Client: This target, a methylated-DNA--protein-cysteine methyltransferase from Actinomycetes, ends in a phenylalanine, an aromatic ring at the very tip of the chain and part of the binding site. The binder is a nanobody, and both chains are numbered sequentially.

Target sequence: MNVEPSSPEETSPQPDSSSSQPTFRHGVHTTPLGKIYLATNGSALTGAWFEAQTHFGSESELGERVTVSSEPVLQQAARELDEYFDGDRRVFDVPLAPSGTDFQLAVWNALKDIPFGFTTTYGEISKIVGPHAPAQAVGQAVGRNRCIIFLPCHRVVAADGKLSGYSAGLDRKRFLLDFEAPASDADEGTLF

Starting nanobody: QVQLQESGGGLVQAGGSLRLSCAASGSSIIVLRMGWYRQAPGKEREQVAGIKRGGTTEYADSVKGRFTISRDNDTVYLQMNSLKPEDTAVYYCAALIYELGSGGKFKLYWGQGTQVTVSS

Predicted complex (target, then binder):
Amino acid sequence: MNVEPSSPEETSPQPDSSSSQPTFRHGVHTTPLGKIYLATNGSALTGAWFEAQTHFGSESELGERVTVSSEPVLQQAARELDEYFDGDRRVFDVPLAPSGTDFQLAVWNALKDIPFGFTTTYGEISKIVGPHAPAQAVGQAVGRNRCIIFLPCHRVVAADGKLSGYSAGLDRKRFLLDFEAPASDADEGTLF
Amino acid sequence: QVQLQESGGGLVQAGGSLRLSCAASGSSIIVLRMGWYRQAPGKEREQVAGIKRGGTTEYADSVKGRFTISRDNDTVYLQMNSLKPEDTAVYYCAALIYELGSGGKFKLYWGQGTQVTVSS
């Protein structure tokens, strides 16, 4: 007997429910591009957002404010960001666990495969995710990336090479692409 | 417009010390790497020391153990101890800077240079 007395009426999700008891918490880390909020469930990075970016994490996605050094996942993410901006890291090792729809997760997984120093198009991502995924829907999912930089949505450009959009602003996207670009042939006198 | 302002050069006897400083300034800039080059008369310019924003340092072999580079935001310092006559050169501040905004790109910027003379 598996009777459940649920009503056929609409029910709101229980946002405070004990059933969502992963203890989310976040810390703030300073990068050359500004402050970044790093969120964790204790075992993986669940969010990364530049301060004041669009599609910023909700209060429930952030959880309580903590110091970065108090959480091993946040400490690892922050260290890896520092190494990345110093030019010493091209691949992130911190485990990621963003929340999203099946379609969003498919798009975000395809982002992971774009190597440092390379770009792809929304159309190429659409082909990877599935032959019926329109580029506009892919673009919306890319823009809702929960783990900025760690999921490299800045590496996705329009078919004509234009940057088109970035939740943290086109200046940051241009910086990241220029930063990741292959070294200039004029490598004379460059600071190590 | 980006500017690098150096100070701290001069004349010192062998075994002495000097401290160079250089501040990078400009509108909407990101200063990633800073450092010092030097050019002795008749020689090519050579890198002396560099420091990344995260604090990682590198030194030319000829100055290791005697020179210390450090950084506070967009100001770089070079503490030069146990100076030798062969350290005599014009010392140039250098910085790898990205200008945000219209068509930004990375450029290596240079100070005007400051003379360091080490007498025996």
């Amino acid at each position: 007997m598996n009777v459940e007395p649920s009503s056929p009426e609409e029910t709101s999700p229980q946002p405070d429910s004990s059933s969502s008891q992963p203890t989310f918490r976040h810390g703030v880390h300073t990068t050359p591009l500004g402050k970044i909020y790093l969120a964790t469930n204790g075992s993986a990075l669940t969010g990364a957002w530049f301060e004041a970016q669009t599609h910023f994490g909700s209060e429930s996605e952030l959880g309580e404010r903590v110091t970065v050094s108090s959480e091993p996942v946040l400490q690892q993410a922050a260290r890896e960001l520092d190494e990345y901006f110093d030019g010493d890291r091209r691949v992130f090792d911190v485990p990621l666990a963003p929340s999203g729809t099946d379609f969003q997760l498919a798009v975000w997984n395809a982002l992971k495969d774009i190597p440092f120093g390379f770009t792809t198009t929304y159309g190429e991502i659409s082909k990877i995710v599935g032959p019926h995924a329109p580029a506009q829907a892919v673009g919306q999912a890319v823009g809702r990336n929960r783990c900025i930089i760690f999921l490299p949505c800045h590496r996705v450009v329009a078919a004509d090479g234009k940057l088109s959009g970035y939740s943290a602003g086109l200046d940051r996207k241009r910086f990241l692409l220029d930063f990741e670009a292959p070294a200039s042939d004029a490598d004379e006198g460059t600071l190590f | 417009q980006v500017q690098l302002q150096e100070s701290g050069g001069g004349l010192v006897q062998a075994g002495g010390s000097l401290r160079l400083s250089c501040a990078a300034s400009g509108s909407s800039i990101i200063v990633l790497r800073m450092g010092w080059y030097r050019q002795a008369p008749g020689k090519e310019r050579e890198q002396v020391a560099g420091i990344k924003r995260g604090g990682t340092t590198e030194y030319a072999d000829s100055v290791k153990g005697r020179f210390t580079i450090s950084r506070d935001n967009d100001t770089v310092y070079l503490q030069m101890n146990s100076l030798k006559p062969e350290d005599t050169a014009v010392y140039y501040c250098a910085a790898l800077i990205y200008e945000l905004g219209s068509g930004g790109k990375f450029k290596l910027y240079w100070g005007q240079g400051t003379q360091v003379t080490v007498s025996s």

How does the binder meet the site?

Consultant: The structures and effects on binding discussed here are all computed, and none has been tested experimentally. That terminal residue, F192, lies in a loop with L191, and both meet the nanobody's CDRs. Binder CDR1 rests against target P32 and the helical residues F175 and F179. CDR2 reaches target D86 and D88, while CDR3 covers D171, F175, D178 and F179.

Client: Will I30W let the binder engage the target more strongly?

Consultant: No, less strongly, according to the prediction. Binder I30 in CDR1 nestles against target P32 and F175, whereas the tryptophan candidate yields no reliable bound structure. The large indole may not fit there, though no contacts are available to confirm that. The starting design stays.

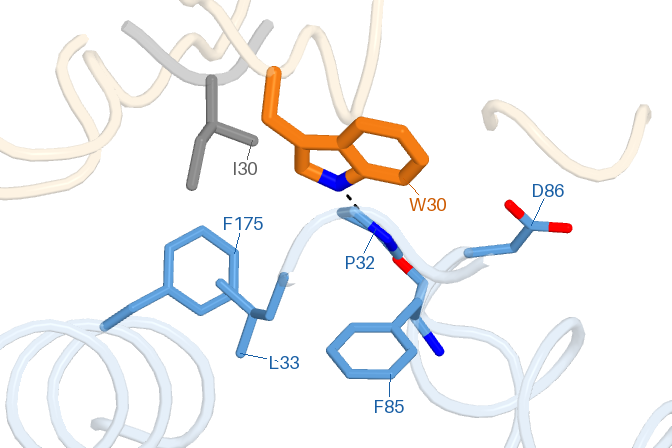
Binder substitution I30W near target P32, L33 and F175, with the old side chain gray, the new one orange and target residues blue. In every panel, a dashed line is a polar contact in that particular model; the text counts only contacts that most of the models share.

Client: Explain what G54S and K105S together do to binding.

Consultant: They are predicted to enhance it, making this the best design so far. Binder G54 in CDR2 hydrogen-bonds to target D86 through its backbone. Serine keeps that bond and adds one from its hydroxyl, a natural partner for a carboxylate. In CDR3, K105 has no lasting contact and S105 only grazes target D178. The added bond is a plausible cause, but the substitutions are not separated.

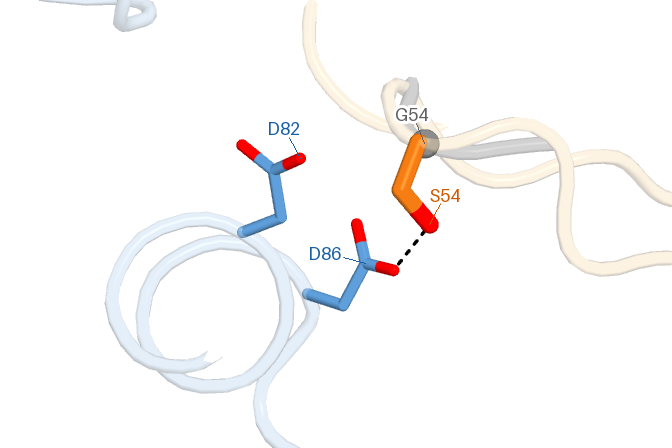
Binder substitution G54S beside target D82 and D86.

Client: Which direction does binding move with L100I and L108T?

Consultant: Upward in the prediction, so both CDR3 substitutions are carried forward. I100 sits against target D171, which leucine only brushes. The smaller T108 keeps leucine's contact with target L191 but gives up G189. Elsewhere, binder R33 and L96 reach target A186, and S54 meets D82. The gain may reflect a broader resettling that cannot be assigned to either substitution.

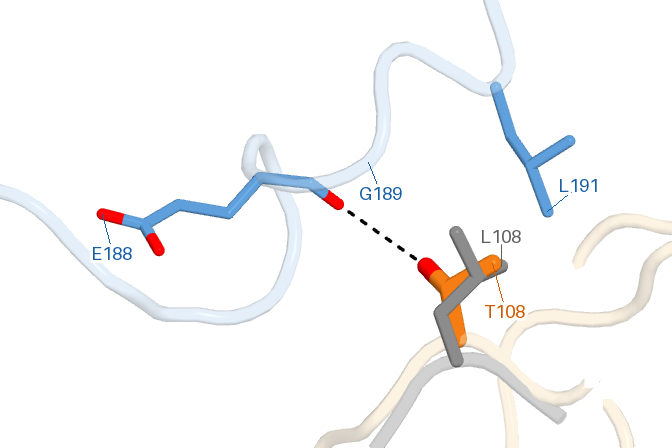
Binder substitution L108T near target E188, G189 and L191.

Client: Does R53H make the binder stick better to the target?

Consultant: Yes, it improves predicted binding and joins the best design so far. Arginine at this CDR2 position touches target P32, while histidine covers T31 as well. A flat ring probably suits this stretch of loop better than a long, flexible cation. Binder L32 also gains contact with F179, and R33 bonds to the backbone of D86 and F192, although S54 loses its backbone bond to D86 and F106 leaves A186.

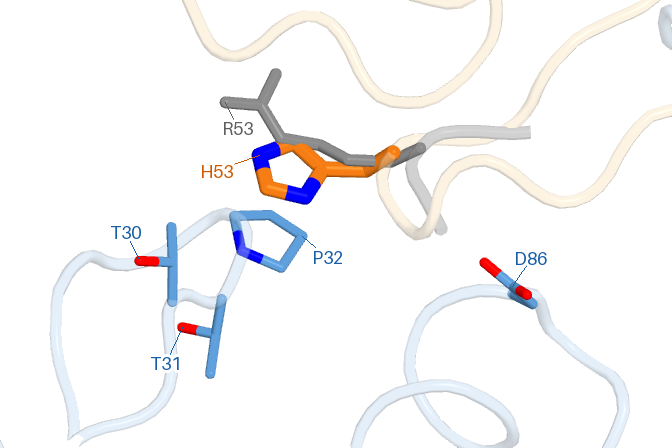
Binder substitution R53H with target T30, T31, P32 and D86.

Client: Will H53F with S102G give stronger engagement?

Consultant: Yes, it is expected to, and both are kept. Phenylalanine retains histidine's contacts with target T31 and P32 and extends to T30. Its nonpolar face plausibly suits the proline ring and threonine methyl groups. Position 102 in CDR3 makes no persistent contact as either residue, but glycine could alter the loop's flexibility, so the credit remains uncertain.

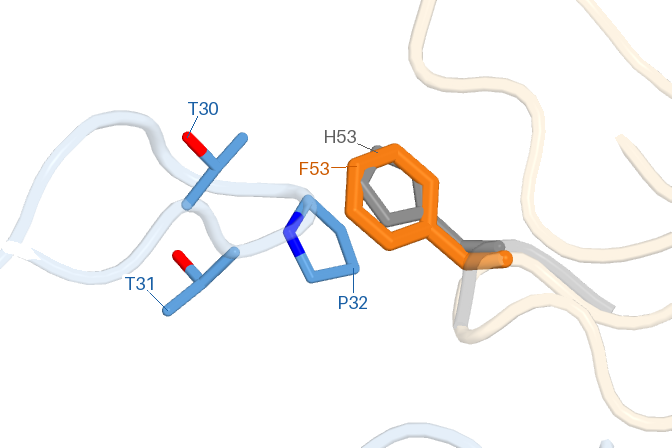
Binder substitution H53F against target T30, T31 and P32.

Client: What does F53W do to binding?

Consultant: It leaves predicted binding essentially unchanged, so F53 stays. Tryptophan covers the same target residues, T30, T31 and P32, and its backbone gains a hydrogen bond to D86. Meanwhile, binder K52 and T56 each lose a hydrogen bond to that aspartate. The larger ring seems to trade interactions without any net benefit.

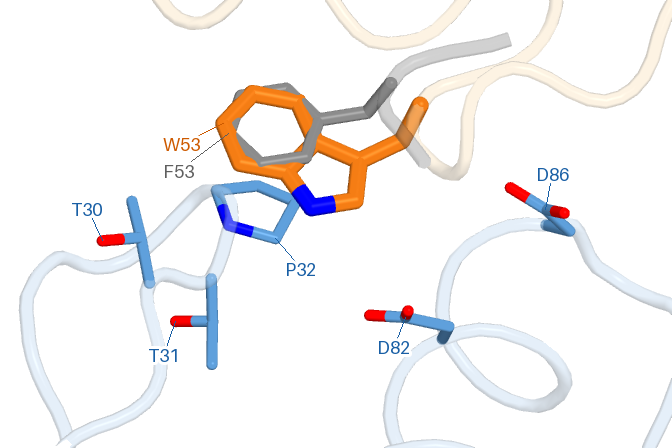
Binder substitution F53W with target T30, T31, P32, D82 and D86.

Client: Which way does binding go with I30F and E58F?

Consultant: Sharply downward in the model, and neither is kept. F30 still touches target F175 but exchanges isoleucine's contact with P32 for L33. In CDR2, F58 lies against target F192, as glutamate does. Given the tryptophan result, a ring that fits poorly at position 30 is a reasonable suspect, although losing the charge at 58 could also matter.

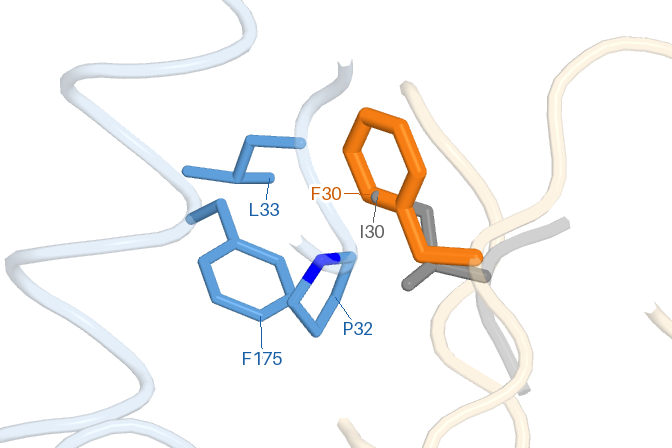
Binder substitution I30F among target P32, L33 and F175.

Client: Would L32D with F53Y help the binder stick?

Consultant: No, predicted binding becomes far worse, and the pair is dropped. Binder L32 in CDR1 normally contacts target P32, F175 and F179, with F53 across T30 to P32. This candidate has no dependable bound arrangement. Putting a carboxylate into leucine's nonpolar surroundings would be costly, which makes L32D the likelier cause, but that is a chemical inference.

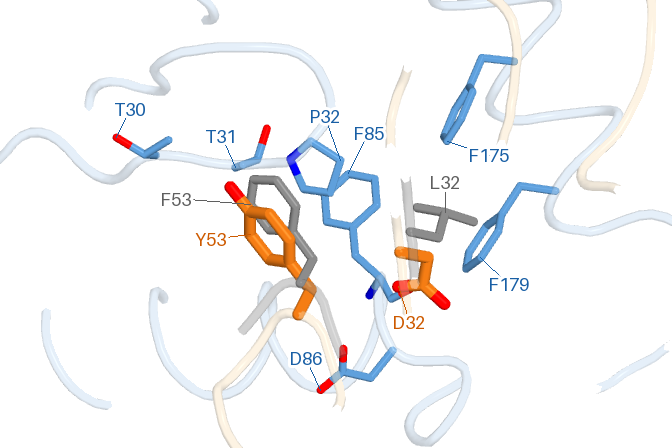
Binder substitutions F53Y and L32D near target T30, T31, P32, F175 and F179.

Client: Will L96Y and K107D let the binder engage more strongly?

Consultant: No, about as strongly by prediction, so the best design so far stands. Both positions are in CDR3. Tyrosine, like leucine, only skims target L191, and neither lysine nor aspartate at 107 holds a contact. Binder R33 gains side-chain contact with F192 while losing its bond to the D86 backbone. These positions appear peripheral enough to tolerate added bulk and reversed charge.

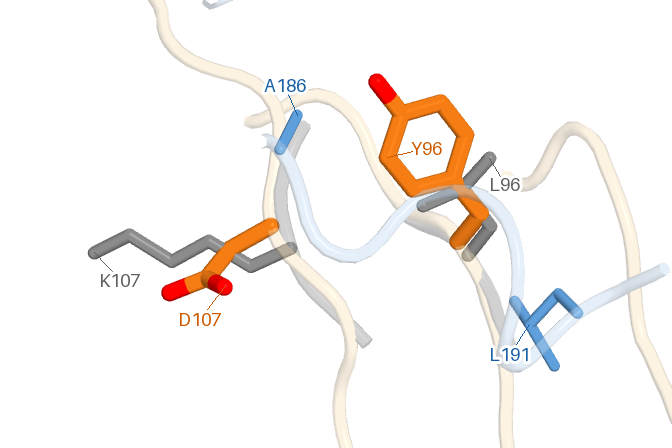
Binder substitutions L96Y and K107D with target A186 and L191.

Client: Explain the effect of I100L with S105E.

Consultant: Modelled binding is about unchanged, and neither is adopted. Leucine rests against target D171 just as isoleucine does, suggesting that either isomer serves. E105, like serine, is at the fringe of target D178, perhaps too loosely associated for the like charges to matter much.

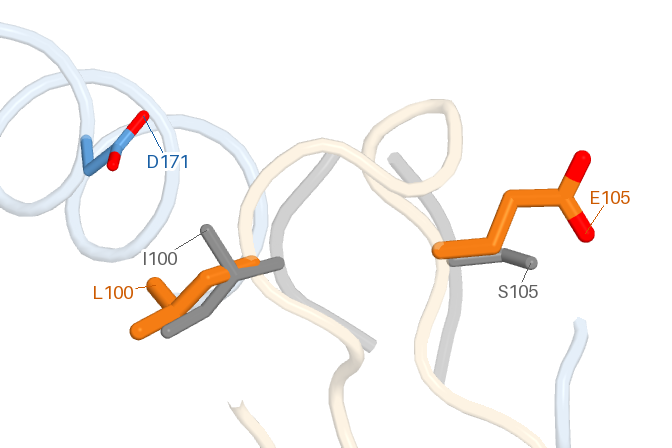
Binder substitutions I100L and S105E with target D171.

Client: Where does R33Y take binding?

Consultant: Nowhere; the prediction stays flat, and R33 remains. This CDR1 arginine bonds to the backbone of target D86 and F192 and leans on L191. Tyrosine preserves only the L191 contact. Binder Y98 gains a bond to the F175 backbone, while framework Y37 loses one to T190. Arginine's hydrogen bonds therefore look dispensable, or at least replaceable.

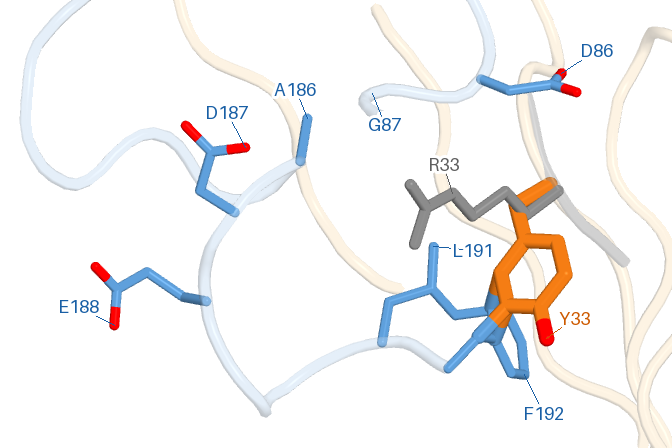
Binder substitution R33Y near target D86, L191 and F192.

Client: Does L32V make the binder stick better?

Consultant: No, it makes predicted binding worse, so leucine stays. L32 spans target P32, F175 and F179, whereas valine reaches only F175. Valine is still hydrophobic but is a carbon shorter, so this single substitution suggests that the position needs reach as well as nonpolar character.

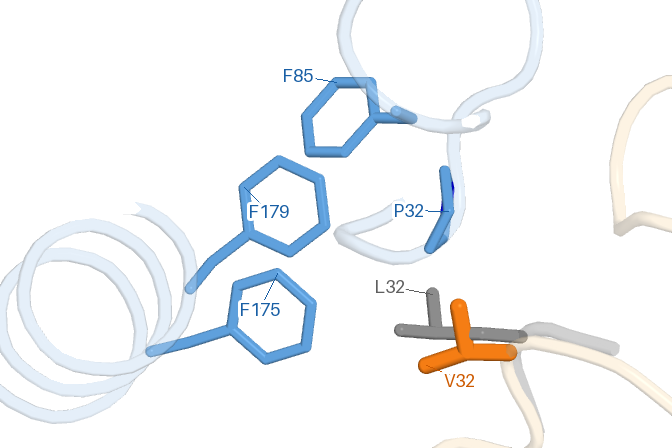
Binder substitution L32V with target P32, F85, F175 and F179.

Client: Will M34F together with F53Y strengthen engagement?

Consultant: No, the computed strength is about the same, and the pair is set aside. In CDR1, M34 grazes target L191 and F192, and F34 grazes only F192. Y53 keeps T31 and P32, loses T30 and hydrogen-bonds to the T31 backbone. Binder T108 gains contact with L191, while Y37 loses its T190 bond and K52 leaves F192. Tyrosine's acceptability here strengthens the suspicion that L32D caused the earlier drop.

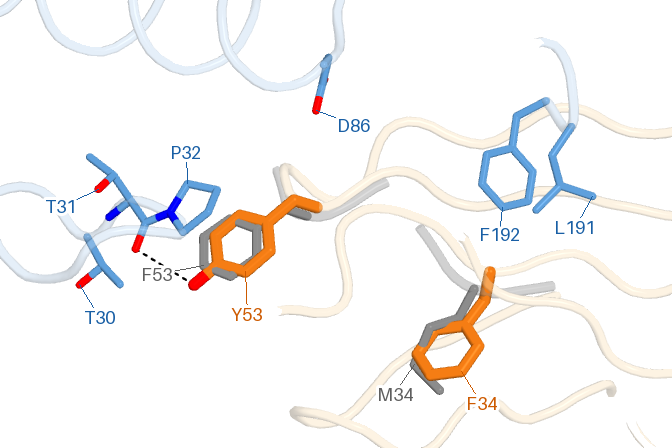
Binder substitutions F53Y and M34F with target T30, T31, P32, L191 and F192.

Client: What do L32Q and G50Y do to binding?

Consultant: They are predicted to impair it severely, and neither is retained. Glutamine bonds to the backbone of target F85 but abandons P32, F175 and F179. In CDR2, Y50 presses against target F192, which glycine hardly reaches. Binder R33 and A94 also gain F192 and Y37 bonds to the L191 backbone, while K52 loses F192 and F106 loses D178. Lost hydrophobic contact at 32 fits the other variants there, though Y50 may also disturb the interface.

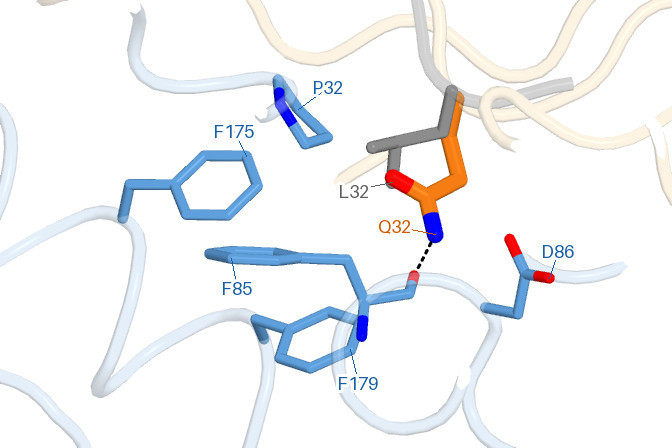
Binder substitution L32Q near target P32, F85, F175 and F179.

Client: Which direction does binding move with Y98V?

Consultant: Steeply downward in the prediction, so Y98 stays. This CDR3 tyrosine lies against target F175 and D178 and hydrogen-bonds to D178. Valine keeps only F175. A ring tipped with a hydroxyl seems well matched to an aromatic residue and a carboxylate on the same helix face, although this substitution cannot distinguish the value of the ring from that of the bond.

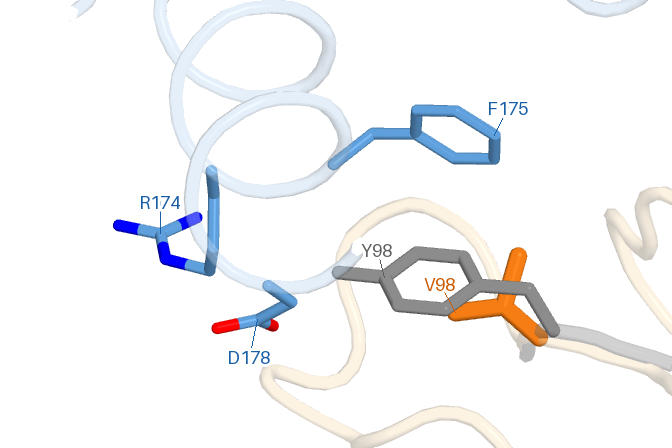
Binder substitution Y98V beside target R174, F175 and D178.

Client: Do S54W and G104N make the binder hold on better?

Consultant: No, binding is expected to be much worse, and both are discarded. Tryptophan keeps serine's contact with target D82 but loses the hydrogen bond to D86, and binder T56 loses its D86 bond too. In CDR3, G104 skirts target D178, whereas N104 meets R174. Bulk at 54 may disrupt the bonding around D86, but replacing glycine could also strain CDR3.

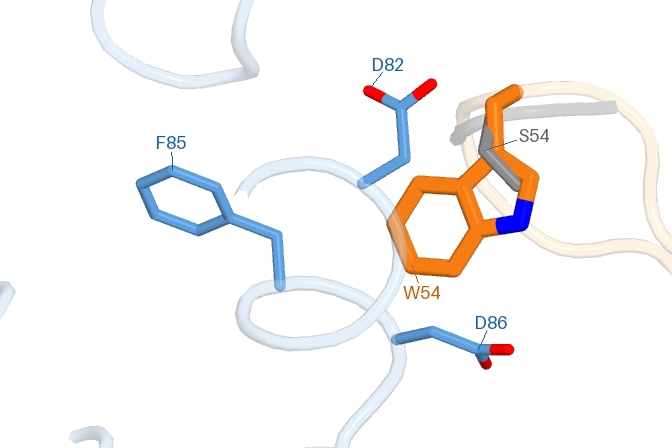
Binder substitution S54W near target D82, F85 and D86.

Client: Will I30F with G35S let the binder engage more strongly?

Consultant: No, far less strongly in the model, so the best design so far is unchanged. F30 again keeps target F175 while swapping P32 for L33. Binder G35, also in CDR1, has no steady partner, and serine just brushes target L191. I30F is never tested alone, but large losses alongside different substitutions point toward it.

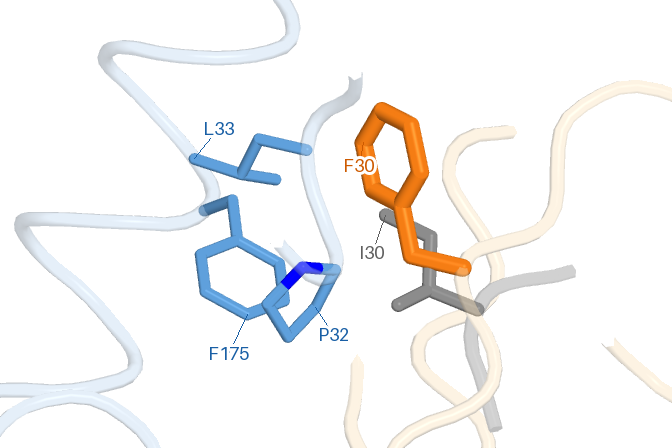
Binder substitution I30F beside target P32, L33 and F175.

Client: Which design comes out best overall?

Consultant: The one carrying R53F, G54S, L100I, S102G, K105S and L108T. Its predicted binding is far better than the starting design's, and its interface is modelled with confidence.

Final sequence: QVQLQESGGGLVQAGGSLRLSCAASGSSIIVLRMGWYRQAPGKEREQVAGIKFSGTTEYADSVKGRFTISRDNDTVYLQMNSLKPEDTAVYYCAALIYEIGGGGSFKTYWGQGTQVTVSS

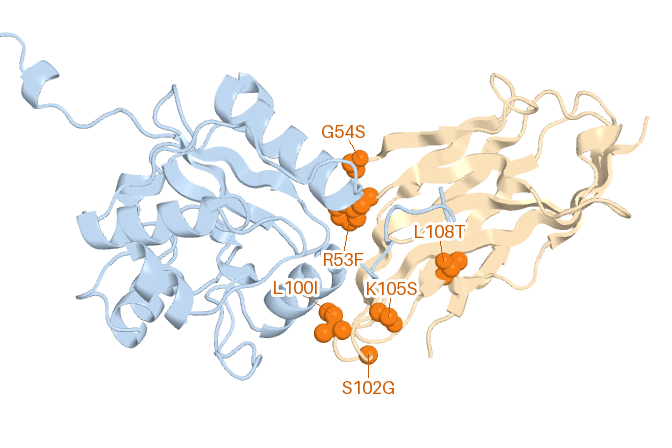
The final complex, with the target pale blue, the binder pale orange and side chains that differ from the start as orange spheres.

Client: What does this target want from a binder?

Consultant: The predictions favor well-fitted aliphatic side chains against target P32, F175 and F179, namely isoleucine at binder position 30 and leucine at 32. They favor tyrosine at 98, meeting F175 and bonding to D178, with F106 alongside, though that residue is not varied. Position 53 suits an aromatic ring over target T30 to P32, and phenylalanine is sufficient. Around target D86, the favored design offers small hydroxyl groups from S54 and T56, while K52 forms a salt bridge with D88. Binder R33, Y37, Q47 and E58 meet the tail at L191 and F192, where some variation is tolerated.

The predictions argue against aromatic bulk at 30, a shorter or polar side chain at 32, and replacing Y98 with a small hydrophobic residue. Bulk at 54 also looks unfavorable, although that evidence, like the case against polarity at 32, comes from paired substitutions.